Nanobody variants against multiple RNA-binding domain-containing protein 1-like

Target, from Pentapetalae, possibly one domain of the protein: MLSFVLQSRSLFVKNLNFKTSDEALRKYFSEQIKEGKVLSVRVKKHLKNGKNVSMGFGFLELDSVETAANVCRDLQGTVLDGHALILQLCHAKKDDQVRKNVDKDR

Starting nanobody: QVQLQESGGGLVQAGGSLRLSCAASGTSSTFPFMGWYRQAPGKERELVAGINSRGRTDYADSVKSRFTISRDNAKNTVYLQMNSLKPEDTAVYYCAALQFIYGPTEYWGQGTQVTVSS

In silico complex, binder last:
Amino acid sequence: MLSFVLQSRSLFVKNLNFKTSDEALRKYFSEQIKEGKVLSVRVKKHLKNGKNVSMGFGFLELDSVETAANVCRDLQGTVLDGHALILQLCHAKKDDQVRKNVDKDR
Amino acid sequence: QVQLQESGGGLVQAGGSLRLSCAASGTSSTFPFMGWYRQAPGKERELVAGINSRGRTDYADSVKSRFTISRDNAKNTVYLQMNSLKPEDTAVYYCAALQFIYGPTEYWGQGTQVTVSS
Repeated sequence: MLSFVLQSRSLFVKNLNFKTSDEALRKYFSEQIKEGKVLSVRVKKHLKNGKNVSMGFGFLELDSVETAANVCRDLQGTVLDGHALILQLCHAKKDDQVRKNVDKDR
Repeated sequence: QVQLQESGGGLVQAGGSLRLSCAASGTSSTFPFMGWYRQAPGKERELVAGINSRGRTDYADSVKSRFTISRDNAKNTVYLQMNSLKPEDTAVYYCAALQFIYGPTEYWGQGTQVTVSS
């Protein structure tokens, strides 16, 4: 029996055009979301030849778990800067410890 | 194997209309994204129109109000109705679909030529 202890307000946003900026990403989702708010965005970058270069994905934090789930469902496959976006809910899967704690709460 | 097959391209006079179709085979799953891109000689491939599985559409500014994208999810088919065609619309039109069941995968058709004569 698994209890509801984990909550994620975060989404991975994949398949970004390499030119898509933090500002463009925030603007896009802020305009598309009808209910709820974007708390933060970040395009993931790495240093290449002395420049920060986009890795083609980013992160989006929403104001609630429900907002994140709705965004992931409703905006899946929409287009930003000519690229169809791939959205995935982030959860504590990156931290296996959290999954074990959920099981122990019961 | 997923395959995309475009149809409906051809030669048309300016002011005319064409309807492109793209049918996906090799899967029964609904694609999160289906859409049309085009590439004219000497230019980069550009998005023309896209539609997600819930019906949200995106259009290039140059085709808004003239082109309409639609899809039939049961048939895994996307359509592009192109009205009021201009010589500037001349290009190879490519169907694209995005699938991500076990990771992101883009599928592309071979393209269909649209030529708009003046």

The site spans the target's Arg73 to Ile86, with Gln32 nearby. The nanobody's CDR2 meets the stretch from Arg73 to Val79, CDR1 covers Gly77, Val79 and Ala84, and CDR3 reaches Ile86. Numbering is sequential along each chain. All structures and effects on binding are computed estimates, untested by experiment. Each variant is built on and compared with the template, the best design so far.

1. Phenylalanine in place of both Asp58 (CDR2) and Leu98 (CDR3) makes predicted binding much weaker. Asp58 hydrogen-bonds to the backbone of target Val79, and Leu98 rests against target Ala84 and Ile86. The variant has no reliable placement, and either ring could be too bulky.

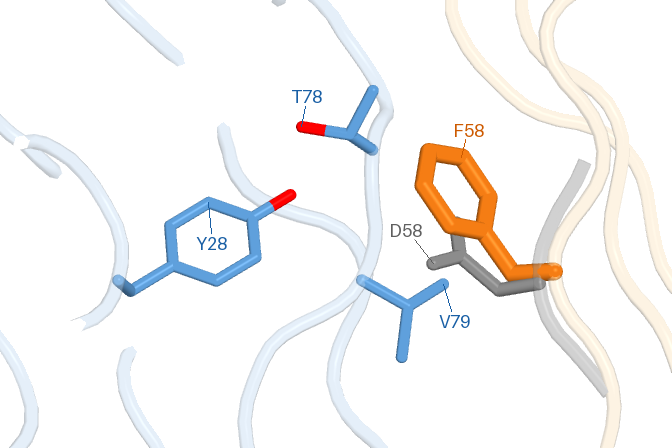
Phenylalanine in place of Asp58, overlaid on the template's pose near target Tyr28, Thr78 and Val79, with the old side chain gray, the new one orange and target residues blue. Here and below, any dashes link polar atoms that lie close in one sampled model; a bond that most other predictions lack is treated as absent in the text.

2. With lysine in place of Arg56 (CDR2) and valine in place of Leu98, predicted binding is about unchanged. The pose, however, shifts. Lys56 lacks arginine's hydrogen bond to target Gln32 and its contact with Thr78, while Val98 meets target Phe57. The tie therefore says little about either residue at the original site.

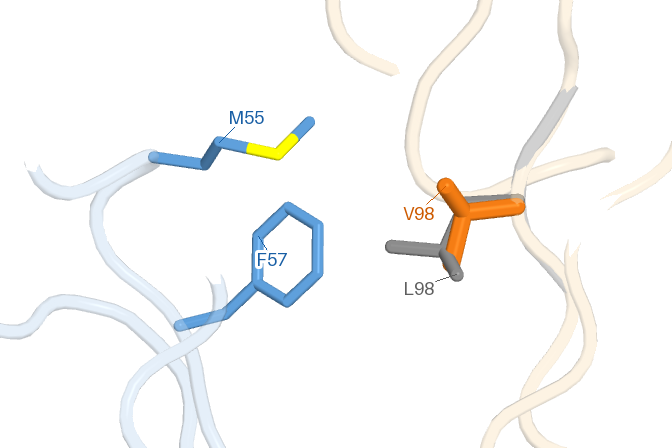
Valine in place of Leu98 near target Met55 and Phe57, with the old binder overlaid on the new pose.

3. Glutamate in place of Asp58 and valine in place of Phe100 (CDR3) come out roughly level in the prediction. Glu58 still touches target Val79 but loses the hydrogen bond. Val100 keeps target Ile86 and gives up Gln76, which binder Pro32 now contacts. A loss and a gain may be cancelling. The starting design remains the template.

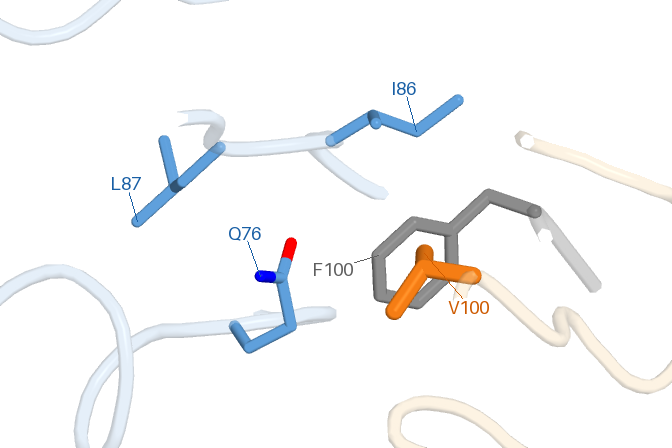
Valine in place of Phe100, with target Gln76, Ile86 and Leu87.

4. Leucine in place of Asp58, on its own, is predicted to bind far worse. No dependable pose emerges. Leucine is close to aspartate in shape but cannot hydrogen-bond through its side chain, which suggests that the spot beside the backbone of target Val79 needs a polar group.

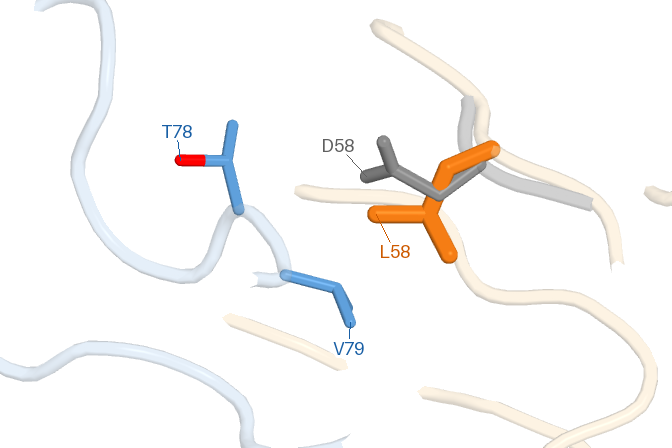
Leucine in place of Asp58, overlaid on the template's pose near target Thr78 and Val79.

5. The variant with lysine in place of Ser53 (CDR2) and glutamate in place of Asp58 falls far behind in the prediction. Ser53 has no lasting target contact, yet the complex becomes uncertain. Glu58 is tolerated in variant 3, so the long, charged lysine is suspect, although Val100 may have compensated there.

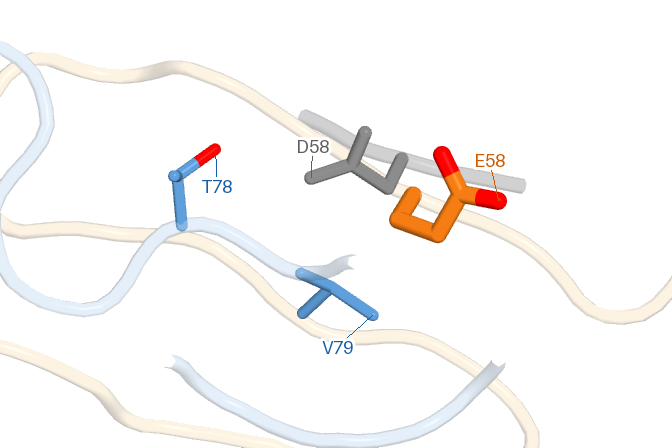
Glutamate in place of Asp58, with target Thr78 and Val79.

6. With isoleucine in place of both Thr30 and Pro32 (CDR1), the nanobody is expected to be a stronger binder. Pro32 only grazes target Gln76 and Gly77, whereas Ile32 sits against Gln76, and binder Phe100 trades Gln76 for Gln88. Position 30 has no consistent contact either way. Better filling beside Gln76 is a plausible cause, though neither replacement is isolated. This variant becomes the template.

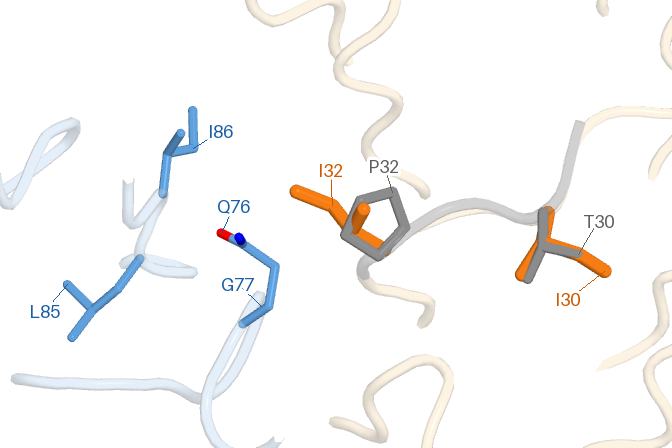
Isoleucine in place of Pro32 and Thr30, with target Gln76, Gly77, Leu85 and Ile86.

7. Predicted binding is weaker with tyrosine in place of both Arg56 and Phe100. Tyr56 lies against target Asp74, Leu75 and Thr78 but lacks arginine's hydrogen bond to Gln32. Tyr100 keeps target Ile86 and drops Gln88, and binder Asp58 loses its bond to the Val79 backbone. The added ring contact probably cannot repay the lost hydrogen bonds.

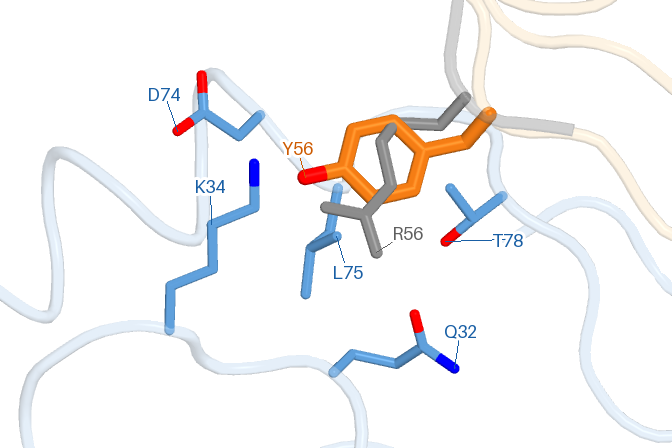
Tyrosine in place of Arg56, with target Gln32, Lys34, Asp74, Leu75 and Thr78.

8. Arginine in place of Asn52 (CDR2) is expected to give a much weaker binder. Asn52 hydrogen-bonds to the backbone of target Asp74 and Gln76 while nestling against Gly77 and Thr78. Arginine is probably too long for so close an approach, and the model finds no convincing complex.

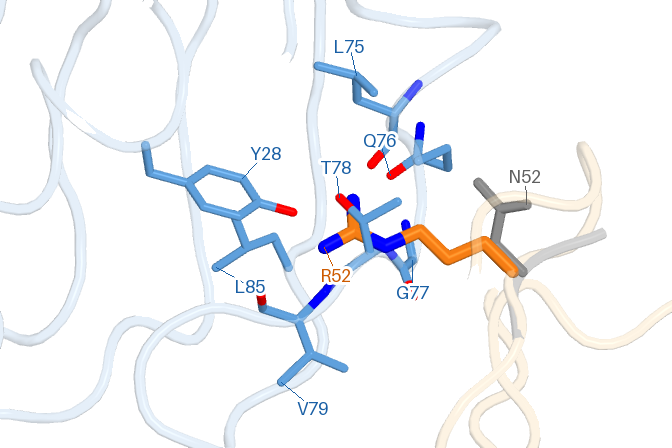
Arginine in place of Asn52, overlaid on the template's pose near target Tyr28, Leu75 to Val79 and Leu85.

9. Tyrosine in place of Phe33 (CDR1) comes out far behind in the prediction. The phenyl ring covers target Gly77, Val79 and Ala84, a nonpolar patch. One added hydroxyl leaves the pose unresolved, perhaps because it finds neither room nor a hydrogen-bond partner.

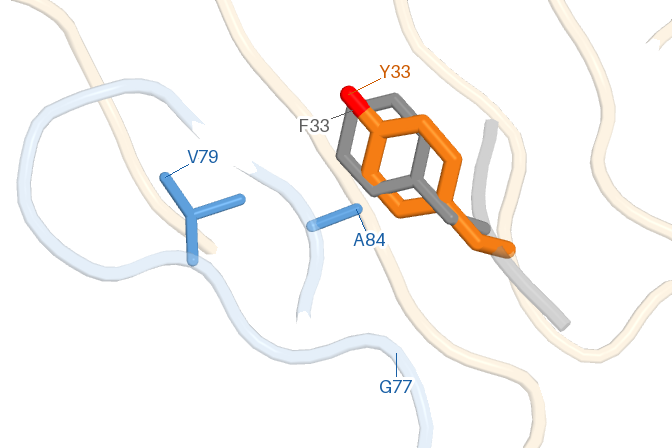
Tyrosine in place of Phe33, with target Gly77, Val79 and Ala84.

10. With serine in place of Arg54 (CDR2) and glycine in place of Phe100, the variant is predicted to bind much worse. Arg54 forms a salt bridge with target Asp74, despite the like charge of nearby Arg73, and Phe100 touches target Ile86 and Gln88. Both side chains are cut back and no firm pose remains, so either loss may be responsible.

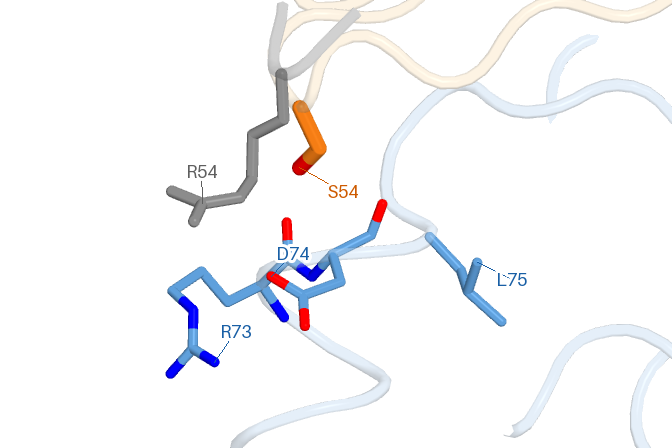
Serine in place of Arg54, overlaid on the template's pose near target Arg73, Asp74 and Leu75.

11. Serine in place of Arg54, now with proline in place of Asp58, makes predicted binding far weaker. The binder's placement is unreliable. Serine cannot form the salt bridge to target Asp74, while proline removes the polar group beside Val79 and may distort the binder's strand. Their effects cannot be separated.

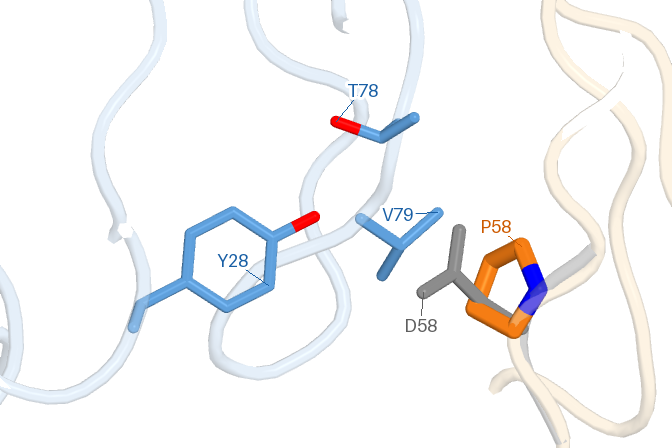
Proline in place of Asp58, overlaid on the template's pose near target Tyr28, Thr78 and Val79.

12. Glycine in place of Arg56 and arginine in place of Leu98 put the variant well behind in the prediction, by a large margin. No trustworthy complex forms in the model. Glycine cannot reach target Gln32, Leu75 or Thr78, and Arg98 would bring a charge to the hydrophobic Ile86. Either could be costly.

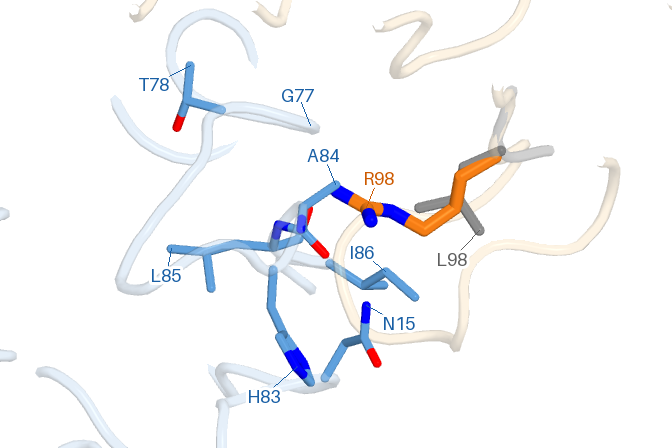
Arginine in place of Leu98, overlaid on the template's pose near target Asn15, Gly77, Thr78 and His83 to Ile86.

13. Valine in place of Phe100, this time alone, is predicted to bind better. It keeps target Ile86 and releases Gln88, while binder Ile32 gains contact with Gly77. The smaller hydrophobic side chain may let CDR1 settle closer. The tie in variant 3 could then reflect a cost from Glu58, or the presence of Pro32. Val100 joins the template.

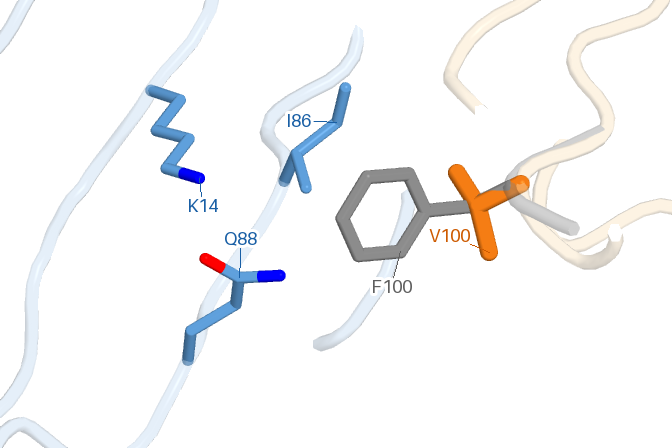
Valine in place of Phe100, with target Lys14, Ile86 and Gln88.

14. The combination of threonine in place of Ile32 and leucine in place of Phe33 is expected to be a far weaker binder. The original pair covers target Gln76, Gly77, Val79 and Ala84. Both replacements are smaller, and threonine is polar, so thinner nonpolar cover may explain why no settled pose appears.

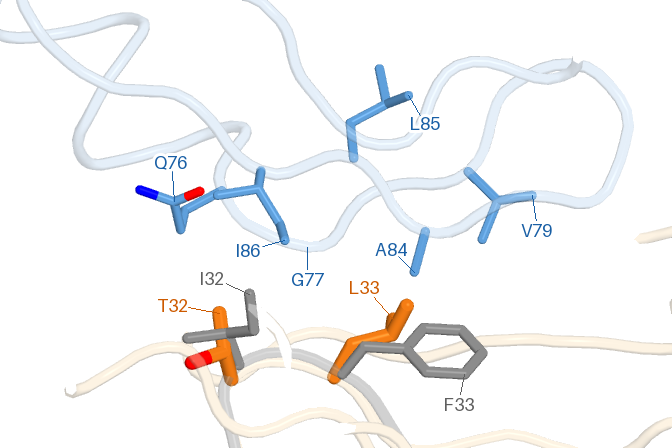
Leucine in place of Phe33 and threonine in place of Ile32, overlaid on the template's pose near target Gln76, Gly77, Val79 and Ala84 to Ile86.

15. Predicted binding is much weaker with threonine in place of Ser28 (CDR1) and leucine in place of Ile32. Neither residue at 28 holds a target contact. Leu32 only brushes target Gln76, Gly77, Leu85 and Ile86. Binder Asn52 loses target Thr78, while Arg56 gains Leu75. Leucine's different branching may fit less well, but these modest shifts hardly explain so large a drop.

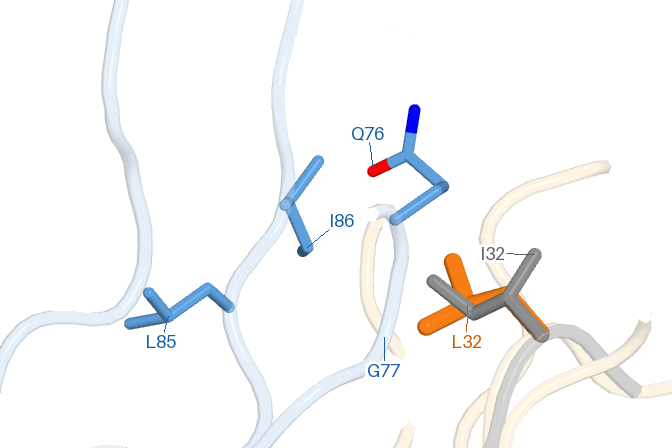
Leucine in place of Ile32, with target Gln76, Gly77, Leu85 and Ile86.

16. Asparagine in place of Asp58 and glycine in place of Tyr102 (CDR3) come out ahead in the prediction. Asn58 keeps both the backbone hydrogen bond and the contact with target Val79, and position 102 stays clear of the target. The contacts do not explain the gain, which might come from removing a charge or freeing the loop. Both replacements enter the template.

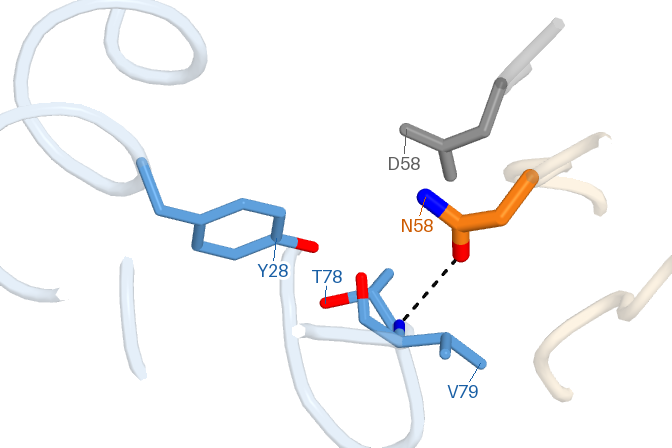
Asparagine in place of Asp58, with target Tyr28, Thr78 and Val79.

17. With leucine in place of Ile32 and isoleucine in place of Leu98, the variant is predicted to bind worse. Leu32 keeps target Gln76 but loses Gly77. Ile98 merely skims target Asn15, Ala84 and Ile86, where leucine sits snugly against the last two, and binder Val100 loses Ile86. Size is unchanged, so side-chain shape probably matters at one or both positions.

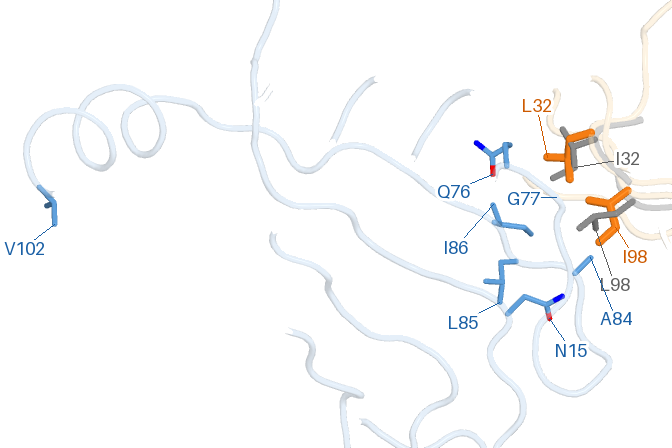
Leucine in place of Ile32 and isoleucine in place of Leu98, with target Asn15, Gln76, Gly77, Ala84 to Ile86 and Val102.

The best design is variant 16, carrying Ile30, Ile32, Asn58, Val100 and Gly102. It is predicted to bind far better than the starting nanobody, with a confidently modeled interface.

Final sequence: QVQLQESGGGLVQAGGSLRLSCAASGTSSIFIFMGWYRQAPGKERELVAGINSRGRTNYADSVKSRFTISRDNAKNTVYLQMNSLKPEDTAVYYCAALQVIGGPTEYWGQGTQVTVSS

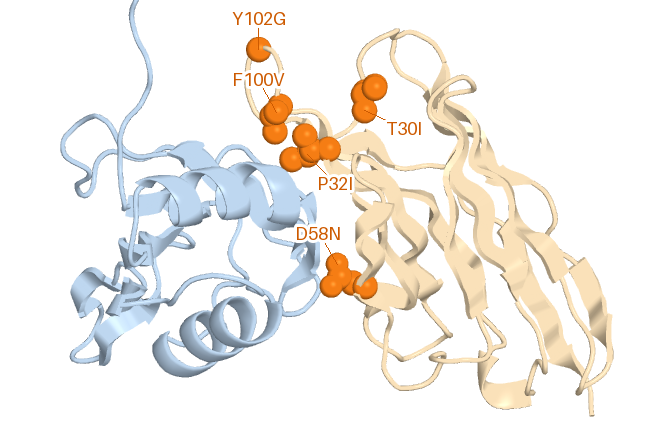
The final complex, with the target pale blue, the binder pale orange and side chains that differ from the start as orange spheres.

The predictions favor closely fitted hydrophobic side chains over the target's Gly77, Val79, Ala84 and Ile86. On the binder, that means phenylalanine at 33 and the compact valine at 100, with isoleucine at 32 and leucine at 98 supported only by paired replacements. Binder Leu47 and Pro104 add cover, and Tyr37 bonds to the backbone of target Gly82, but these three are never varied.

Along CDR2, the predictions favor short polar side chains facing the target backbone: asparagine at 52, and asparagine or aspartate at 58. The best design also keeps Arg54 paired with target Asp74 and Arg56 bonded to target Gln32, though neither is tested alone. The clearest things to avoid are tyrosine at 33, arginine at 52 and leucine at 58, each of which alone makes predicted binding much weaker.